# Reading a nanobody interface on a NUDIX hydrolase, edit by edit

The target is a NUDIX hydrolase from Alphaproteobacteria, possibly a single domain of the full protein. The site combines a largely hydrophobic patch of strands, a small loop, and a neighboring helical region with several charged side chains.

Target sequence: MRRCGEAPLKGVAYRDRPGAYGVLLLDGDVLLAAQNGALLLPGGGIDPGESPVRALHREVREETGWRIGAPARLAVFARYCWLPEYHYHARKVQHIYVARPIRPLGPPSEPDHVAVWMRAARAVDLLAVEGEARALEAALRRPRLSRP

Starting binder, a 126-residue nanobody: EVQLVESGGGLVQPGGSLRLSCAASGFSFSDVQVIHWVRRAPGKGEELVARIIVEVSLTYYADSVKGRFTISADISKNTAYLQMNSLRVEDTAVYYCARTPYVRDGSLDISSFDHWGQGTLVTVSS

Modelled complex:
Amino acid sequence: MRRCGEAPLKGVAYRDRPGAYGVLLLDGDVLLAAQNGALLLPGGGIDPGESPVRALHREVREETGWRIGAPARLAVFARYCWLPEYHYHARKVQHIYVARPIRPLGPPSEPDHVAVWMRAARAVDLLAVEGEARALEAALRRPRLSRP
Amino acid sequence: EVQLVESGGGLVQPGGSLRLSCAASGFSFSDVQVIHWVRRAPGKGEELVARIIVEVSLTYYADSVKGRFTISADISKNTAYLQMNSLRVEDTAVYYCARTPYVRDGSLDISSFDHWGQGTLVTVSS
């Protein structure tokens, strides 16, 4: 599995944290989530008993308020980080999907998240997570990935 | 070649306001750019005060300044601003404008900023 970002710290135990994230494309624009001034692909951790696709729909709804169409698999990568809200070191396994935003269902239910629309090509340079930027870039090179 | 020039600092009483400007040259805000305001108080290290991802007007503020300071940018003037209201003595610092080549992985890490202005002094005292 490809690693993006910093190498793991020596002597530190990392917990695997699988998650589902979306490259949400519509007509050359991308729907992103913003948290603490950082632009991110909408997504998050997969709950126990939850499929990755169900987690993606749930997380997109929570973070952006949008309904999305059927997602297609795009990429997977791992990154090593500290999760301050959970107080552990994580190996985040990010499963990246491509999907089309369909319509807004309401405001984000996560209070620290804001939905942001921008040109997808511009977002490649602005996404806070390297692996997410690479996934968006890959989706833009493969025109049929936006058609699940 | 890339330059950032701050202005608008000075002496102000507590509760007062100042507006800092950061004029950029050698690159354009119409391109993909992230602009930061950083301050250095006497005897203290550097503190990220605010930042803006200019294209989408996405802002971030340190807790110490939320609700009092506003960062903005004017693409046509290639200039960023920091409006500082309700100033306090602890806001006394040299304020720097800075740029980073990316937001990725450590976007709040001041050591990664690649271009800095010379700073403008803000003194808040009675």

Numbering is sequential along each chain and follows no antibody scheme. All structures and outcomes here are model predictions, not experimental measurements. Each edit is made to the running best, which is initially the starting binder.

## Design 1: R51K

The predicted verdict on R51K is essentially unchanged binding. In CDR2, Arg51 hydrogen-bonds to the backbone of target Gly37, whereas lysine only rests against that residue. Binder Tyr102 meanwhile gains packing against target Leu126 and a hydrogen bond to its backbone, which may offset the loss. Arg51 stays.

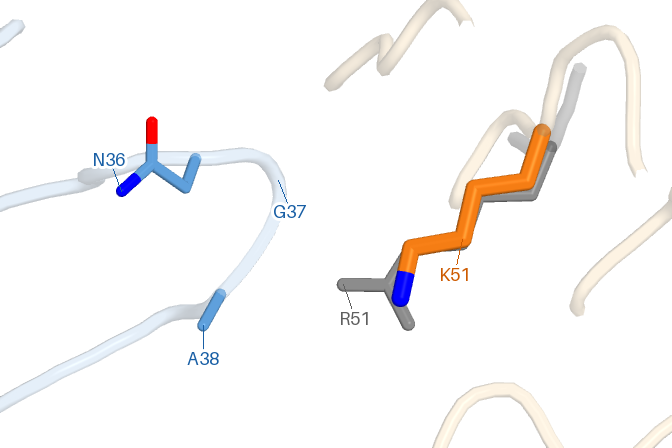
R51K, with the old side chain in gray, the new one in orange, and target Asn36, Gly37 and Ala38 in blue. Here and below, any dashes link polar atoms that lie close in one sampled model; the description keeps to bonds found in a majority of the models.

## Design 2: D105A

Consider D105A: predicted affinity is neither raised nor lowered. Asp105 in CDR3 makes a backbone-to-backbone hydrogen bond with target Ala128 but sits near the like-charged Glu130. Alanine instead packs against target Ala128 and Val129, while binder Arg104 loses its contacts with target Val124 and Glu130. Relief of repulsion may balance those losses. The edit is not kept.

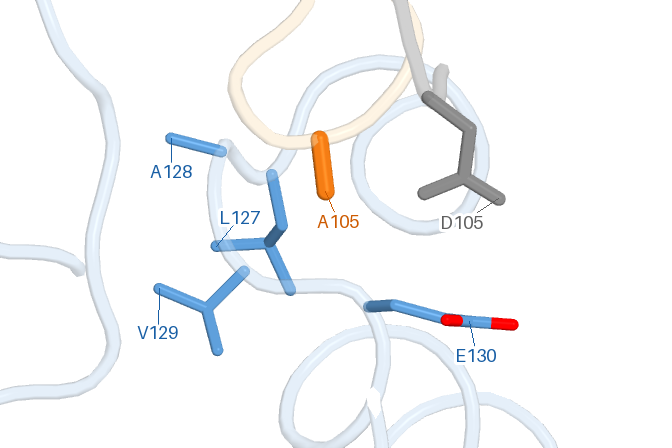
D105A near target Ala128, Val129 and Glu130, with the old binder laid onto the new pose.

## Design 3: R104Y

Here R104Y lowers predicted binding. Arg104 in CDR3 hydrogen-bonds to the backbone of target Val124 and lies against Glu130, although the target's positive Arg134 is close. Tyrosine contacts target Glu130 and Ala133 and hydrogen-bonds to Arg134, and binder Val103 gains a backbone bond with target Asp125. These apparently cannot replace a positive group suited to a backbone carbonyl and a nearby acid. Arg104 stays.

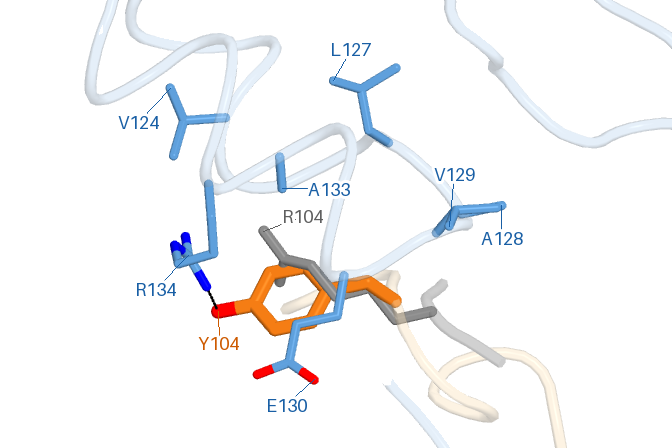
R104Y among target Val124, Glu130, Ala133 and Arg134.

## Design 4: R104W

Applied to the running best, R104W strongly disfavors predicted binding. Where arginine reaches target Val124 and Glu130, the tryptophan variant cannot be placed reliably, so its contacts are unknown. A bulky, rigid, uncharged ring is plausibly a poor match for this spot. The edit is dropped.

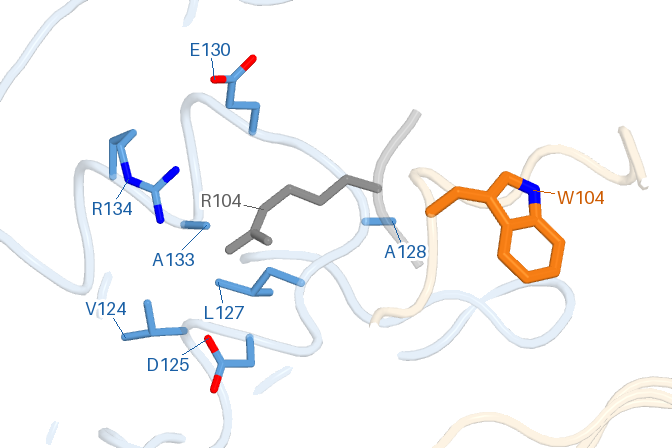
R104W laid onto the earlier design's pose, near target Val124, Glu130 and Arg134.

## Design 5: L58N

For the modelled complex, L58N is a sharply affinity-reducing change. Leu58 in CDR2 sits against target Ala34, Gly37 and Leu39, and with asparagine no dependable binding arrangement emerges. An amide gives up favorable interactions with water when buried, and this nonpolar patch probably offers little in return. Leu58 stays.

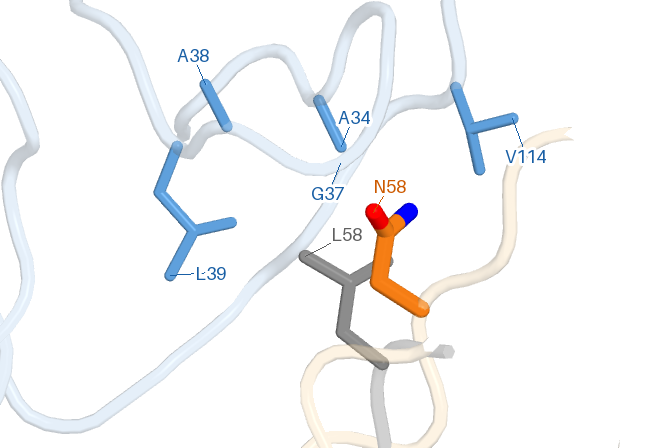
L58N beside target Ala34, Gly37 and Leu39.

## Design 6: V103L

The computed verdict on V103L is about the same binding. Val103 in CDR3 only grazes target Leu126 and Ala128, while leucine makes a backbone-to-backbone hydrogen bond with target Asp125. Binder Asp105 gains contact with target Glu130, but binder Val56 loses target Met118. It looks like an even trade, and the edit is not carried forward.

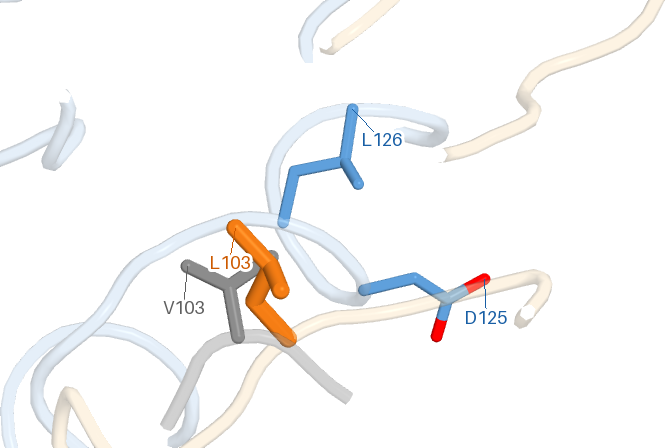
V103L next to target Asp125 and Leu126.

## Design 7: T100N

Consider T100N: relative to the running best, expected affinity hardly moves. Neither threonine nor asparagine keeps a steady contact with the target from this CDR3 position, which fits a neutral exchange of small polar residues. Thr100 stays.

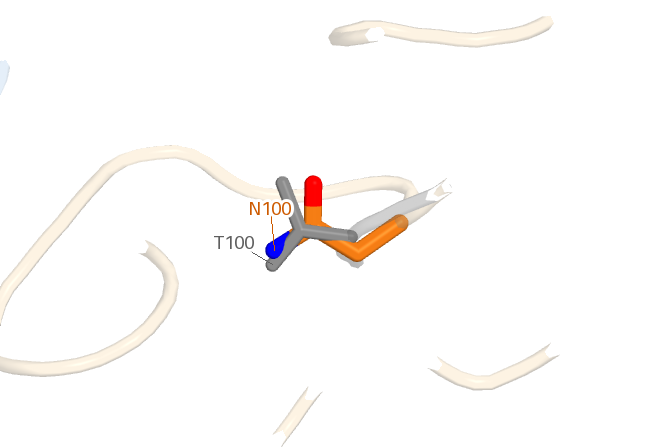
T100N, with no target residue close enough to be drawn.

## Design 8: V56F

Here V56F weakens modelled binding. Val56 in CDR2 fits against target Val116 and Met118. Phenylalanine touches target Leu39, Met118 and Leu126, and the binder shifts.

Binder Val32 loses target Arg122, binder Arg51 loses its bond to target Gly37, and binder Ile53 trades target Leu39 for Gly37. Binder Tyr102 gains hydrogen bonds to the target backbone at Leu39 and Leu126. The ring seems too large to fit without disturbing its neighbors, and Val56 stays.

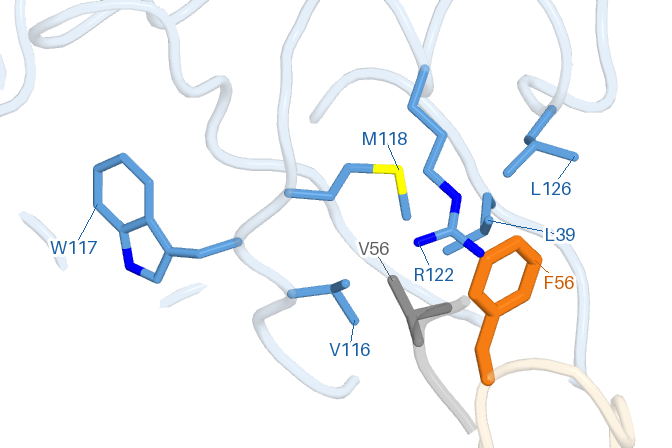
V56F among target Leu39, Val116, Met118 and Leu126.

## Design 9: L58V

Applied to the running best, L58V favors predicted binding. Valine keeps leucine's packing with target Ala34 and Gly37, though not with Leu39 in this model. No new contact explains the gain, but a compact, beta-branched side chain may suit the local backbone while staying nonpolar. This design becomes the running best.

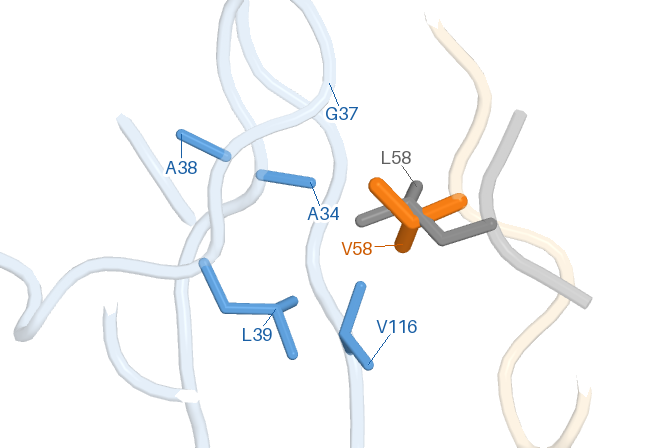
L58V beside target Ala34, Gly37 and Leu39.

## Design 10: Y102S

In the computed complex, Y102S is an affinity-enhancing change. Tyr102 in CDR3 leans on target Asp125, whereas serine has no lasting target contact. Its neighbor Val103 now packs against target Leu126, so removing the ring may let the loop settle onto that hydrophobic side chain. The running best now carries L58V+Y102S.

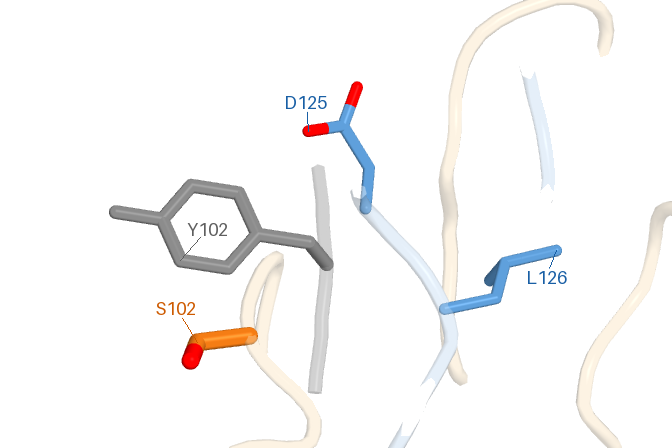
Y102S near target Asp125 and Leu126.

## Design 11: S30E

The verdict on S30E is no real change in predicted binding. With either residue, this CDR1 position hydrogen-bonds to target Arg122 through its own backbone. Glutamate adds no salt bridge, so the side chain appears to matter little here. Ser30 stays.

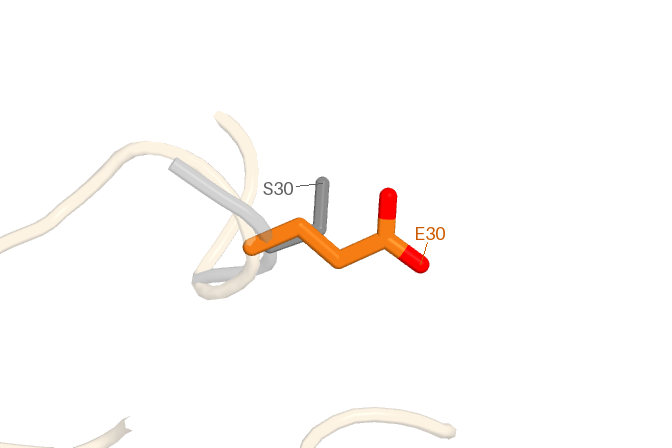
S30E in close-up, with no target residue drawn.

## Design 12: V103Y

Consider V103Y: predicted affinity falls relative to the running best. Val103 now nestles against target Leu126, while tyrosine merely brushes the target from Asp125 to Ala128. The larger side chain seems to exchange a close hydrophobic fit for loose contact, and it is not kept.

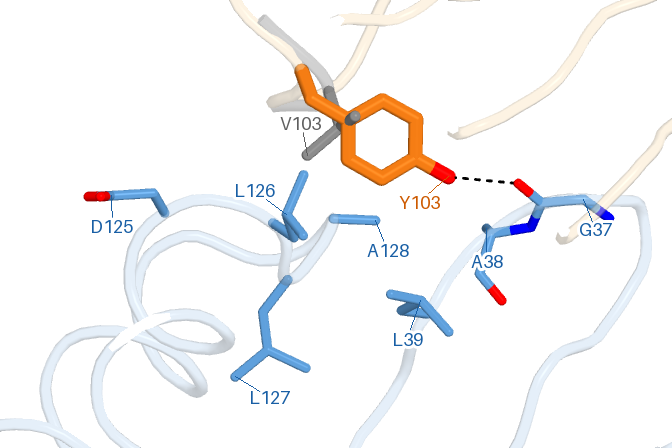
V103Y with target Asp125, Leu126, Leu127 and Ala128.

## Design 13: R104K

Here R104K lowers computed binding. In the running best, Arg104 hydrogen-bonds to the target backbone at Val124 and Leu127, packs against Ala128 and Glu130, and forms a salt bridge with Glu130. Lysine only skims target Ala128. Charge alone is apparently insufficient, perhaps because lysine lacks the reach and the spread of hydrogen-bond donors that arginine's guanidinium group provides. Arg104 stays.

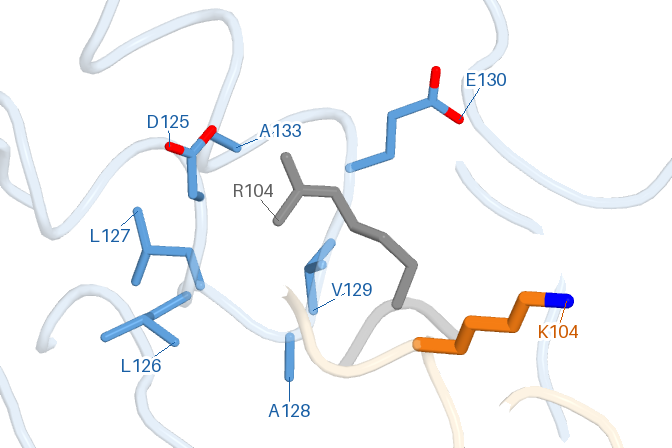
R104K near target Leu127, Ala128 and Glu130.

## Design 14: V58D

Applied to the running best, V58D heavily disfavors modelled binding. Val58 at this stage touches target Ala34, Gly37 and Leu39, but the aspartate variant has no trustworthy placement. Aspartate is close to valine in size, so the likely cost is burying a charge on a nonpolar surface, echoing the result with polar asparagine. Val58 stays.

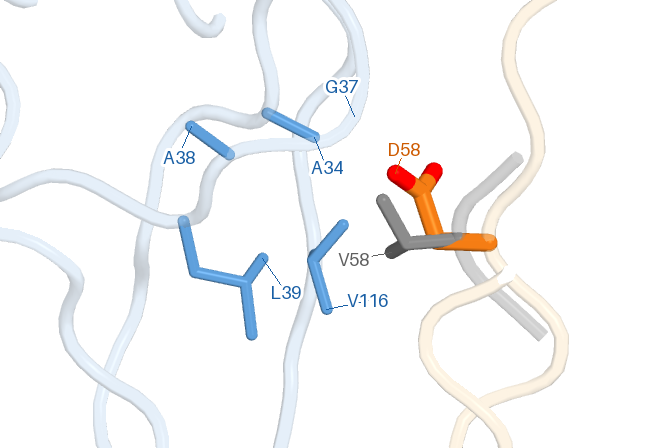
V58D beside target Ala34, Gly37 and Leu39.

## Design 15: V103K

For the predicted complex, V103K is an affinity-reducing change. Valine's packing with target Leu126 gives way to a glancing contact with Asp125, without a salt bridge. Binder Asp105 gains a backbone bond with target Asp125, but binder Arg104 loses its bond to target Val124 and its packing with Glu130. The edit seems to cost a hydrophobic contact and unsettle the adjacent arginine, and it is dropped.

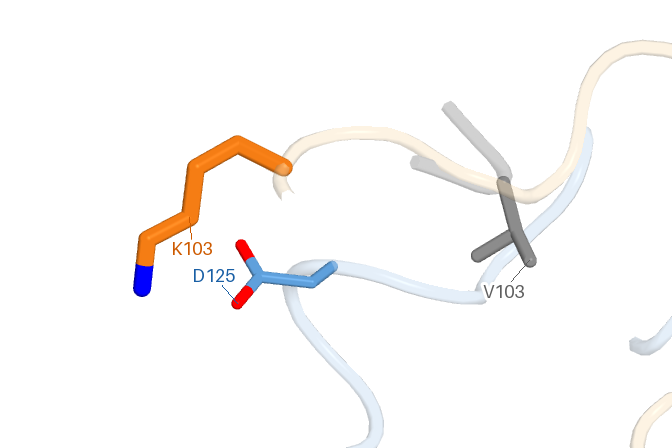
V103K near target Asp125, with the old binder laid onto the new pose.

## Design 16: R104F

The predicted verdict on R104F is greatly reduced binding. Phenylalanine retains contact with target Ala128 but cannot supply arginine's hydrogen bonds or salt bridge. Binder Val32 and Val103 also lose target Leu126, which binder Gln33 now touches. As with the other aromatic residues here, the missing guanidinium group is a likely cause. Arg104 stays.

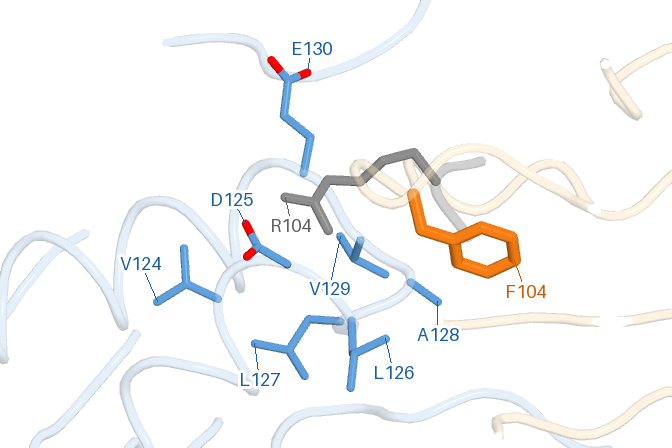
R104F among target Val124, Leu126, Ala128 and Glu130.

## Design 17: L108F

Consider L108F: relative to the running best, predicted affinity is raised. Leu108 in CDR3 has no persistent target contact, while phenylalanine reaches target Gly37. Glycine leaves its backbone exposed, which plausibly gives a flat ring a good surface to lie on. The edit is kept.

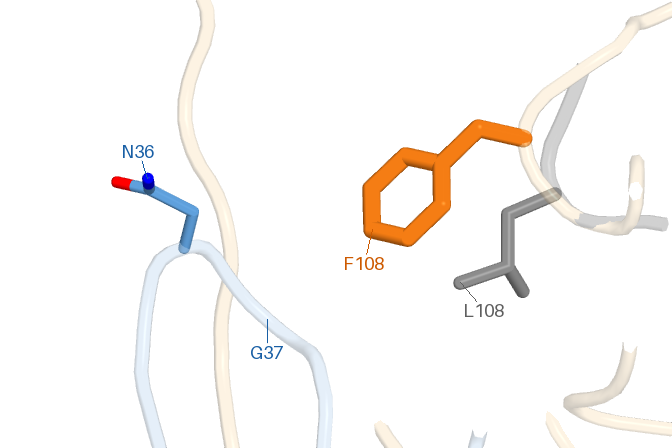
L108F next to target Asn36 and Gly37.

## The overall best design

The best design carries L58V+Y102S+L108F. It is predicted to bind far better than the starting binder, and its interface is modelled with confidence.

Its sequence: EVQLVESGGGLVQPGGSLRLSCAASGFSFSDVQVIHWVRRAPGKGEELVARIIVEVSVTYYADSVKGRFTISADISKNTAYLQMNSLRVEDTAVYYCARTPSVRDGSFDISSFDHWGQGTLVTVSS

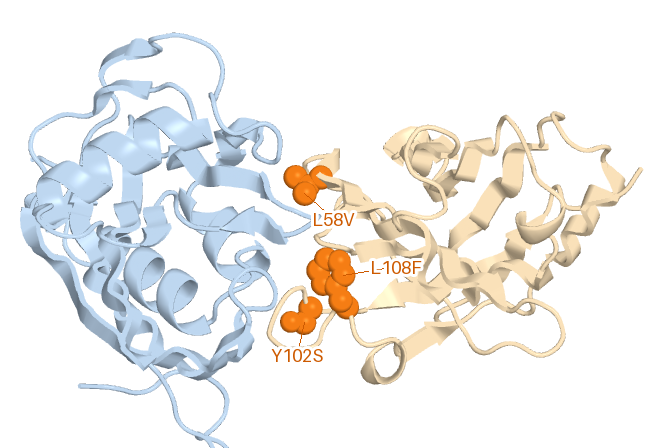
The whole final complex, with the target in pale blue, the binder in pale orange, and side chains that differ from the start as orange spheres.

## What this target wants from a binder

On the strand patch, the predictions favor modestly sized nonpolar side chains in CDR2. Binder Ile53 covers target Leu39 and Leu126, binder Val56 meets target Val116 and Met118, and binder Val58 sits against target Ala34, Gly37 and Leu39. The target's Gly37 also takes hydrogen bonds to its backbone from binder Arg51 and Thr59, plus aromatic packing from Phe108, while binder Tyr60 rests on target Asn36.

In the helical region, the predictions favor arginine at binder position 104 over every replacement tried. It engages the target backbone at Val124 and Leu127 and pairs with Glu130, despite the nearby Arg134. Binder Glu55 forms a salt bridge with target Arg122, and binder Val32 and Val103 pack against target Leu126. An aliphatic residue suits binder position 103, and serine is preferred to tyrosine at 102.

On the binder, the predictions argue against polar or charged residues at 58, a bulky ring at 56, tyrosine or lysine at 103, and lysine or aromatic residues at 104.